# Substitutions in a minibinder against chorismate lyase

Target, chorismate lyase from Pseudonocardiaceae: MIHTKPVTDEYTARADRLARAIRISPRFLDTLTWWCGFPLRRVPRQPDVVHAVTEDEGLLLNLPMGWEVLRRDGYLVPALGEPEPLAAITSLLYLPRLCLTSGQLAELHAGHVTVGVLTDAPRATHYVAYLGTTPGDGVPALRSRATLSPGGQPAVLVEEIVFWHVLTARAPQFLPHARPSAAAR

Starting minibinder, 71 residues: SPLERRAATLTRQIRTVGRENRRVFDAANAARREGSPAGRREHPRLTRIVNALLTELVNLDLARDDARDAI

Computed backbone of the complex, before any changes:
């Protein structure tokens, strides 16, 4: 018989703490930096492409279905040392609403910054889901969805994945505690 | 009840700390974009304050859920 250990209350507590921070924080990069305790940088996962929004994406961006946005896929990795992926970010940018300066647009296209550091746009986090998967390298643990809305109009739709090893290997010092809500009630 | 009053107090605290967190976050962004020597000094200082406020907000949010769950 092969015994598998259940996901412990510790990992559920860590996921809950990080999920709360993602919901509260105005910027995902800063949240993950706070959690990990070291600087992060973006690396492109694939080239930026023009993407026609689906119906659901259009509702979230207040755009007609089929309108073209810039899709960016990237990883967040440690700024120094081994560039292990800590998170994956897919973003859909409607550039006309972002009102980036030419310098900011050049920074965006260089590929090493997230759009969230280029804009003061308010972030609205729509959800953060604990995926309940078995721990492992490259396994997603949390998924979040958010919009950034400069001037009150949505301009960025972002999907963020935090990988399991972020929860298991990094644990910023904070308390008082986390209580698994499903297990406690 | 005492637990309902505690949850209400925690809600007010979350709002107050949340407003300060947003204010300092906006100031940190402005310092980063300024690019002056003063802005380069202020950005890491303000970032440390943002991080401390985020920790406080997570702790307050947890405490509020604990109070609500005990009702």

The target site combines a hydrophobic patch (A21, I24, W34), loop residues (S25 to R27, D120) and a charged helical flank around R20. Binder helix 1 faces the loops, while helix 2 covers the patch and flank.

All structures and binding outcomes here are computed, not measured. Each mutant is built on the incumbent, the best design so far. Residues belong to the binder unless marked as the target's.

## F25E/D66Y

Problem: Rank F25E/D66Y against the starting design: which binds more strongly?

Solution: The mutant is predicted to be far stronger and becomes the incumbent. F25 rests against target P26 and R27; E25 keeps the proline contact and hydrogen-bonds to target S25, despite lying near the target's acidic D30. Neighbouring D26 gains a salt bridge to target R27. Position 66 has no steady contact either way, so E25 is the likelier contributor, though it is not tested alone.

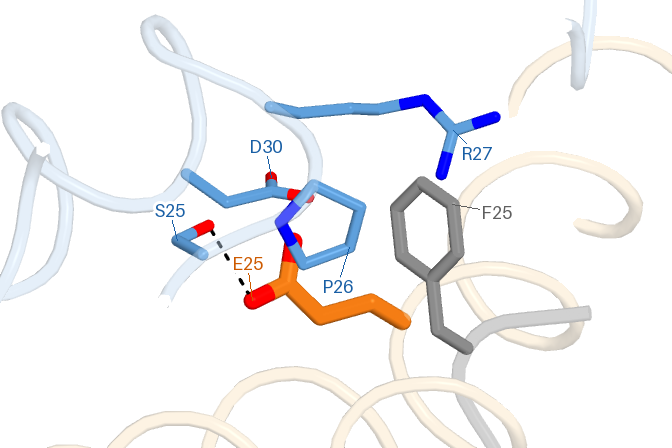
F25E, with the old side chain gray, the new one orange, and target S25, P26, R27 and D30 blue. In every panel, a dashed line is a polar contact in that particular model; the text goes by what most predictions agree on, which may be fewer bonds.

## N21F/P44A/E56T/L62E

Problem: Should I expect N21F/P44A/E56T/L62E to boost binding?

Solution: Yes, a boost is predicted, and this mutant becomes the incumbent. The pose shifts, and where N21 grazes target P26, F21 covers target I24, S25 and P26. E62 keeps leucine's contact with target R20, adding a salt bridge to target R17 and a hydrogen bond to target H177. A44 and T56 make no steady contact. Both the aromatic packing and the charge pairing plausibly help.

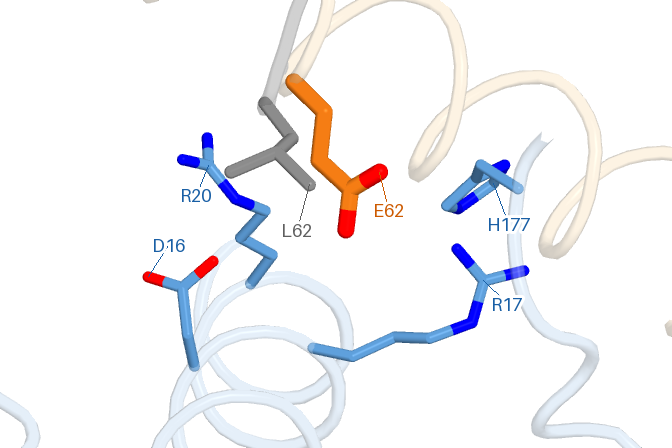
L62E with target D16, R17, R20 and H177.

## R33H/V58T

Problem: Weaker or stronger: the binder with R33H/V58T?

Solution: Much weaker, by prediction. Histidine loses R33's salt bridge to target D120. V58 nestles among target R17, R20, A21 and W34, whereas polar T58 keeps only the alanine contact in a shifted pose. Either loss could matter.

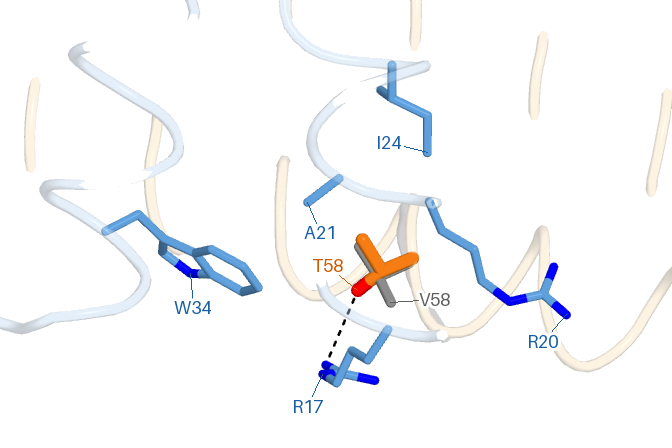
V58T with target R17, R20, A21, I24 and W34.

## R32S/L54R

Problem: Which binds more strongly, R32S/L54R or the incumbent?

Solution: The incumbent, by a wide predicted margin. The mutant cannot be placed reliably, so only the old contacts offer clues. Serine cannot replace R32's salt bridge to target D30, and R54 would bring charge to the target's hydrophobic A21, I24 and W34.

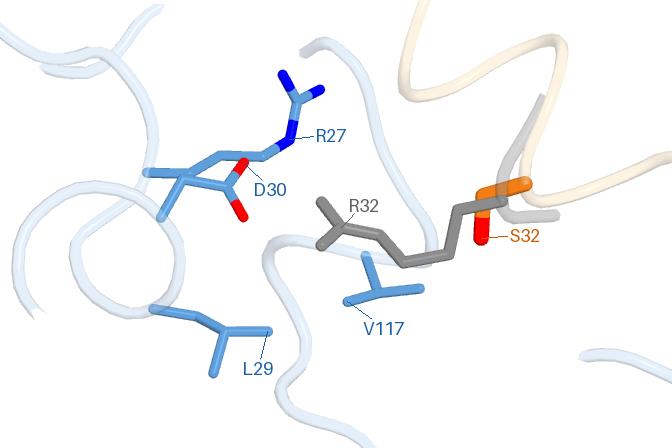
R32S overlaid on the incumbent's pose, with target R27, L29, D30 and V117.

## L54F/V58A

Problem: Is L54F/V58A likely to improve binding?

Solution: No, expect a steep decline. No dependable pose emerges, although both residues remain hydrophobic. Size probably matters too: phenylalanine may crowd the patch around target A21 and W34, while alanine may leave a gap.

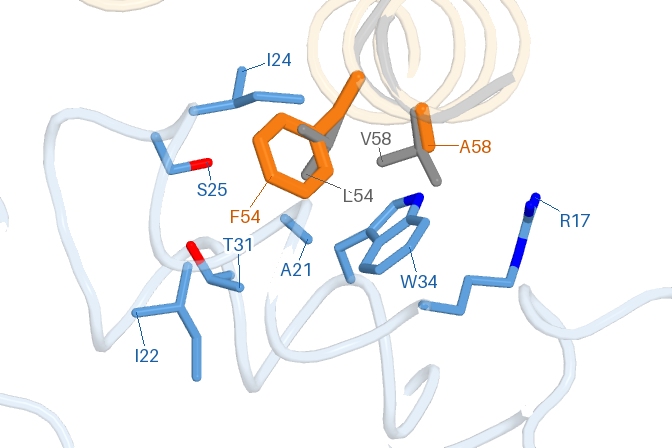
L54F/V58A overlaid on the incumbent's pose, with target R17, A21, I24 and W34.

## R32L/L54T/V58A/D69K

Problem: Does R32L/L54T/V58A/D69K make binding weaker or stronger?

Solution: Far weaker in the prediction, with no trustworthy pose. The substitutions remove the charge that pairs with target D30 and shrink two side chains covering the hydrophobic patch. D69 has no steady contact to lose, but the blame cannot be apportioned.

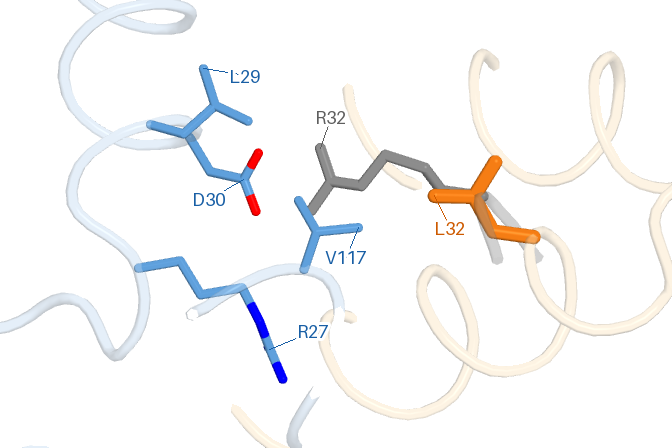
R32L overlaid on the incumbent's pose, with target R27, L29, D30 and V117.

## E62T/A70Q

Problem: Rank E62T/A70Q against the incumbent: which binds more strongly?

Solution: Neither; their predicted binding is about equal, so the incumbent stays. T62 gives up the links to target R17 and H177 but hydrogen-bonds to target R20, which may compensate. Position 70 stays out of the interface.

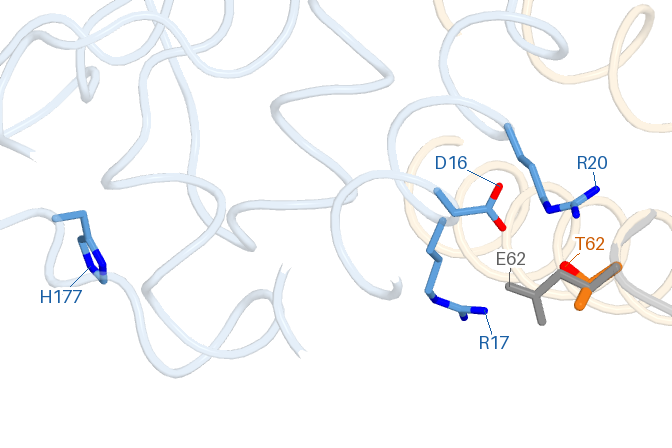
E62T with target D16, R17, R20 and H177.

## F21H/N29S/R32H/L57A

Problem: Should I expect a boost from F21H/N29S/R32H/L57A?

Solution: No, expect a large drop. The pose shifts, and H21 touches only target S25. S29 loses the hydrogen bonds to target V117 and D120, and H32 loses the salt bridge to target D30. A57 still meets target I24, so the damage seems concentrated in helix 1.

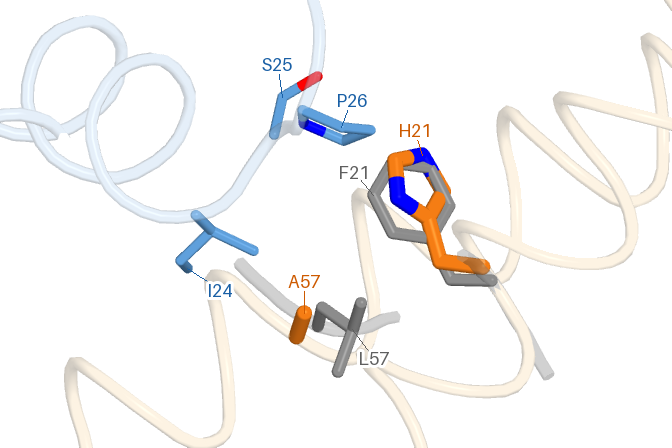
F21H/L57A with target I24, S25 and P26.

## L54N/T55S

Problem: Weaker or stronger: the binder with L54N/T55S?

Solution: Much weaker, as modelled, and its placement is uncertain. Serine retains a hydroxyl like the one T55 offers target W34. Suspicion therefore falls more on asparagine, which puts a polar amide where leucine covers the hydrophobic patch.

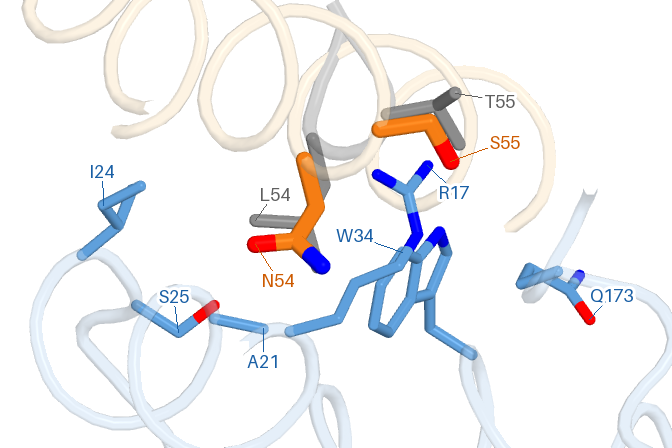
L54N/T55S overlaid on the incumbent's pose, with target A21, I24 and W34.

## N51L/A70M

Problem: Between N51L/A70M and the incumbent, which binds more strongly?

Solution: The incumbent is predicted to be far stronger. L51 still leans on target W34 but loses the backbone hydrogen bond to it, and F21 slips off target I24. M70 makes no steady contact. Position 51 may prefer a polar residue, though these modest changes hardly explain so large a drop.

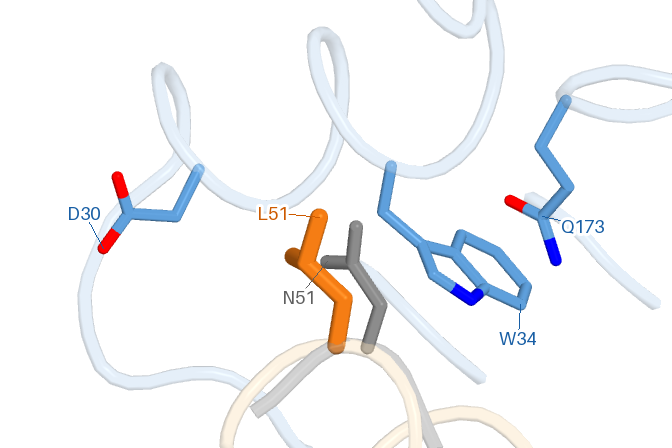
N51L with target D30, W34 and Q173.

## D26A/N51H

Problem: Should I expect D26A/N51H to boost binding?

Solution: No, expect little change; the incumbent stays. H51 preserves the backbone hydrogen bond to target W34 and adds contact with target T33. A26 forfeits the salt bridge to target R27 but also removes a negative charge near target D120, so the effects may cancel.

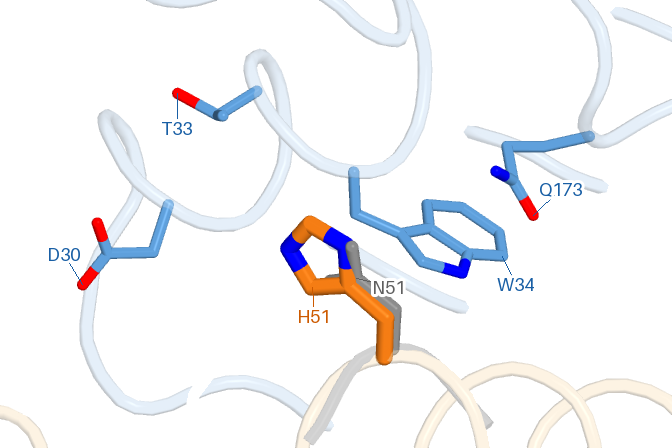
N51H with target D30, T33, W34 and Q173.

## N29Q/R32V/V58R/E62D

Problem: Is binding weaker or stronger with N29Q/R32V/V58R/E62D?

Solution: Far weaker by computation, with no convincing pose. Arginine probably fits poorly in V58's place beside the target's positive R17 and R20. Valine removes the charge facing target D30, while Q29 and D62 alter the reach of polar contacts. Any of these may contribute.

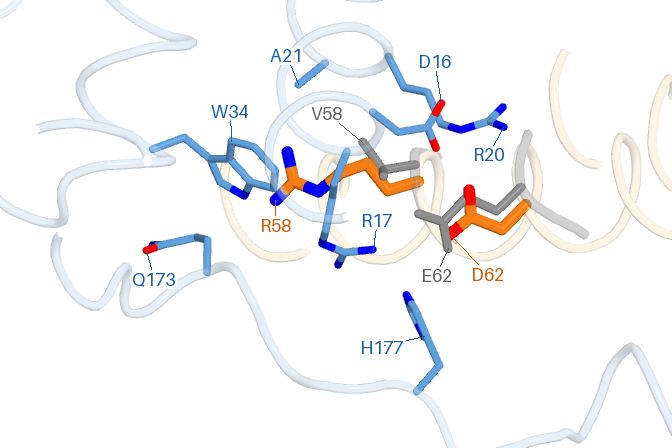
V58R/E62D overlaid on the incumbent's pose, with target R17, R20, A21, W34 and H177.

## N51L/D61Y

Problem: How does N51L/D61Y rank against the incumbent?

Solution: Far below it in predicted binding. Y61 trades the salt bridge to target R20 for packing against target R20 and I24, L51 again lacks the backbone hydrogen bond, and the pose shifts. Since N51L/A70M also fares badly, the tyrosine's own effect is unclear.

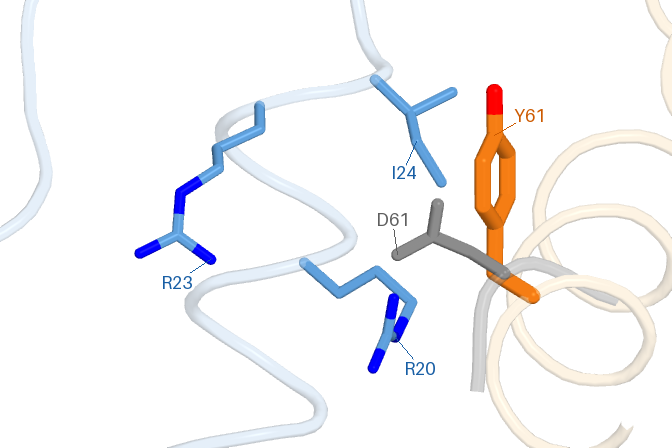
D61Y with target R20, R23 and I24.

## T55S/N59T

Problem: Is a boost likely from T55S/N59T?

Solution: No, expect about the same binding, so the incumbent remains. S55 keeps the hydrogen bond to target W34, while T59 loses one to target R17 at little apparent cost. Serine's tolerance here points further to L54N as the trouble in L54N/T55S.

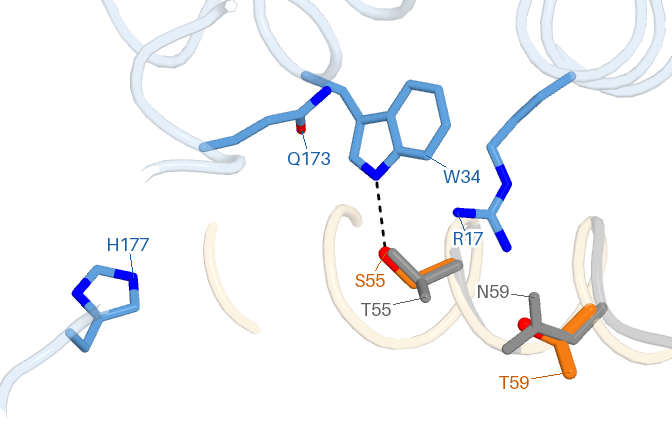
T55S/N59T with target R17, W34, Q173 and H177.

## R32H/E62F

Problem: Weaker or stronger: the binder with R32H/E62F?

Solution: Much weaker, the prediction says. H32 loses the salt bridge to target D30 and only brushes target V117. F62 touches target R20 and H177 without glutamate's polar bonds. E62T/A70Q suggests that the charge at 62 is dispensable, so losing R32 or adding the bulky ring is the likelier cause.

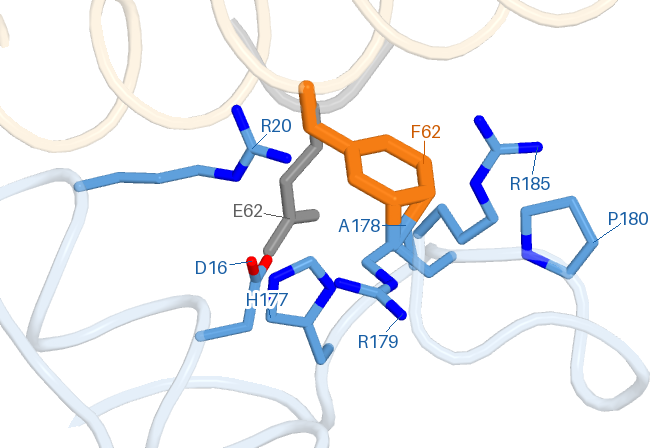
E62F with target D16, R20 and H177.

## N29E/D61W

Problem: Which binds more strongly, N29E/D61W or the incumbent?

Solution: The incumbent, by a large computed margin. E29 loses the hydrogen bonds to target V117 and D120, perhaps repelled by that aspartate. The salt bridge from position 61 to target R20 disappears, and in a shifted pose W61 lies on another surface, including target V69, Y94 and P96. These new contacts seem to reflect a displaced binder.

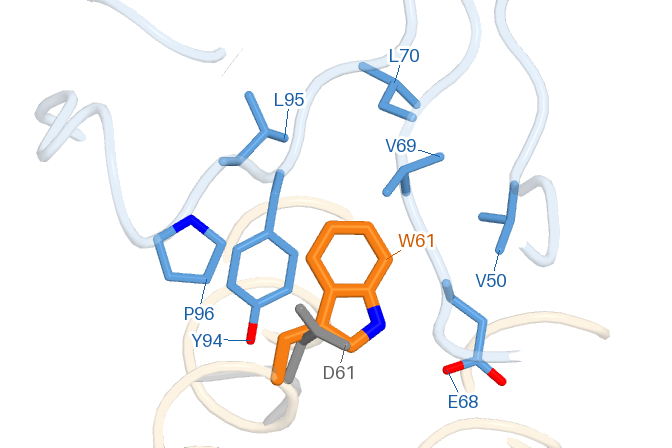
D61W with the incumbent overlaid on the new pose, beside target E68, V69, Y94, L95 and P96.

## What this target wants

The best design carries F25E/D66Y and N21F/P44A/E56T/L62E, and is predicted to bind far more strongly than the start.

Final sequence: SPLERRAATLTRQIRTVGREFRRVEDAANAARREGSPAGRREHARLTRIVNALLTTLVNLDEARDYARDAI

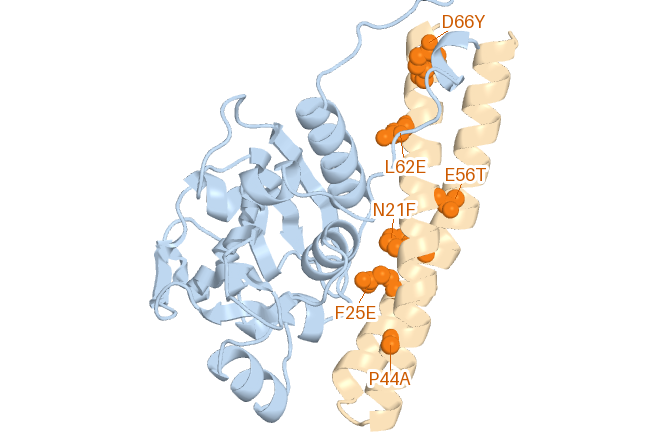
The final complex, with the target pale blue, the binder pale orange and side chains changed from the start as orange spheres.

On helix 1, the predictions favor aromatic F21 over target I24 to P26, acidic E25 beside target R27, and neutral N29 hydrogen-bonding to the target's V117 backbone and D120. Long, positive R32 and R33 reach target D30 and D120, respectively.

On helix 2, they favor aliphatic L54 and V58 on the hydrophobic patch, with asparagine or histidine at 51 and a small hydroxyl residue at 55 beside target W34. Acidic D61 and D65 pair with target R20, and position 62 accepts glutamate or threonine. Positions 26 and 59 also appear forgiving.

Because the substitutions come in groups, these individual preferences are inferences. Overall, the predictions favor keeping the snug hydrophobic centre and its polar rim, and avoiding polar or resized residues at 54 and 58, leucine at 51, and replacement of N29, R32, R33 or D61.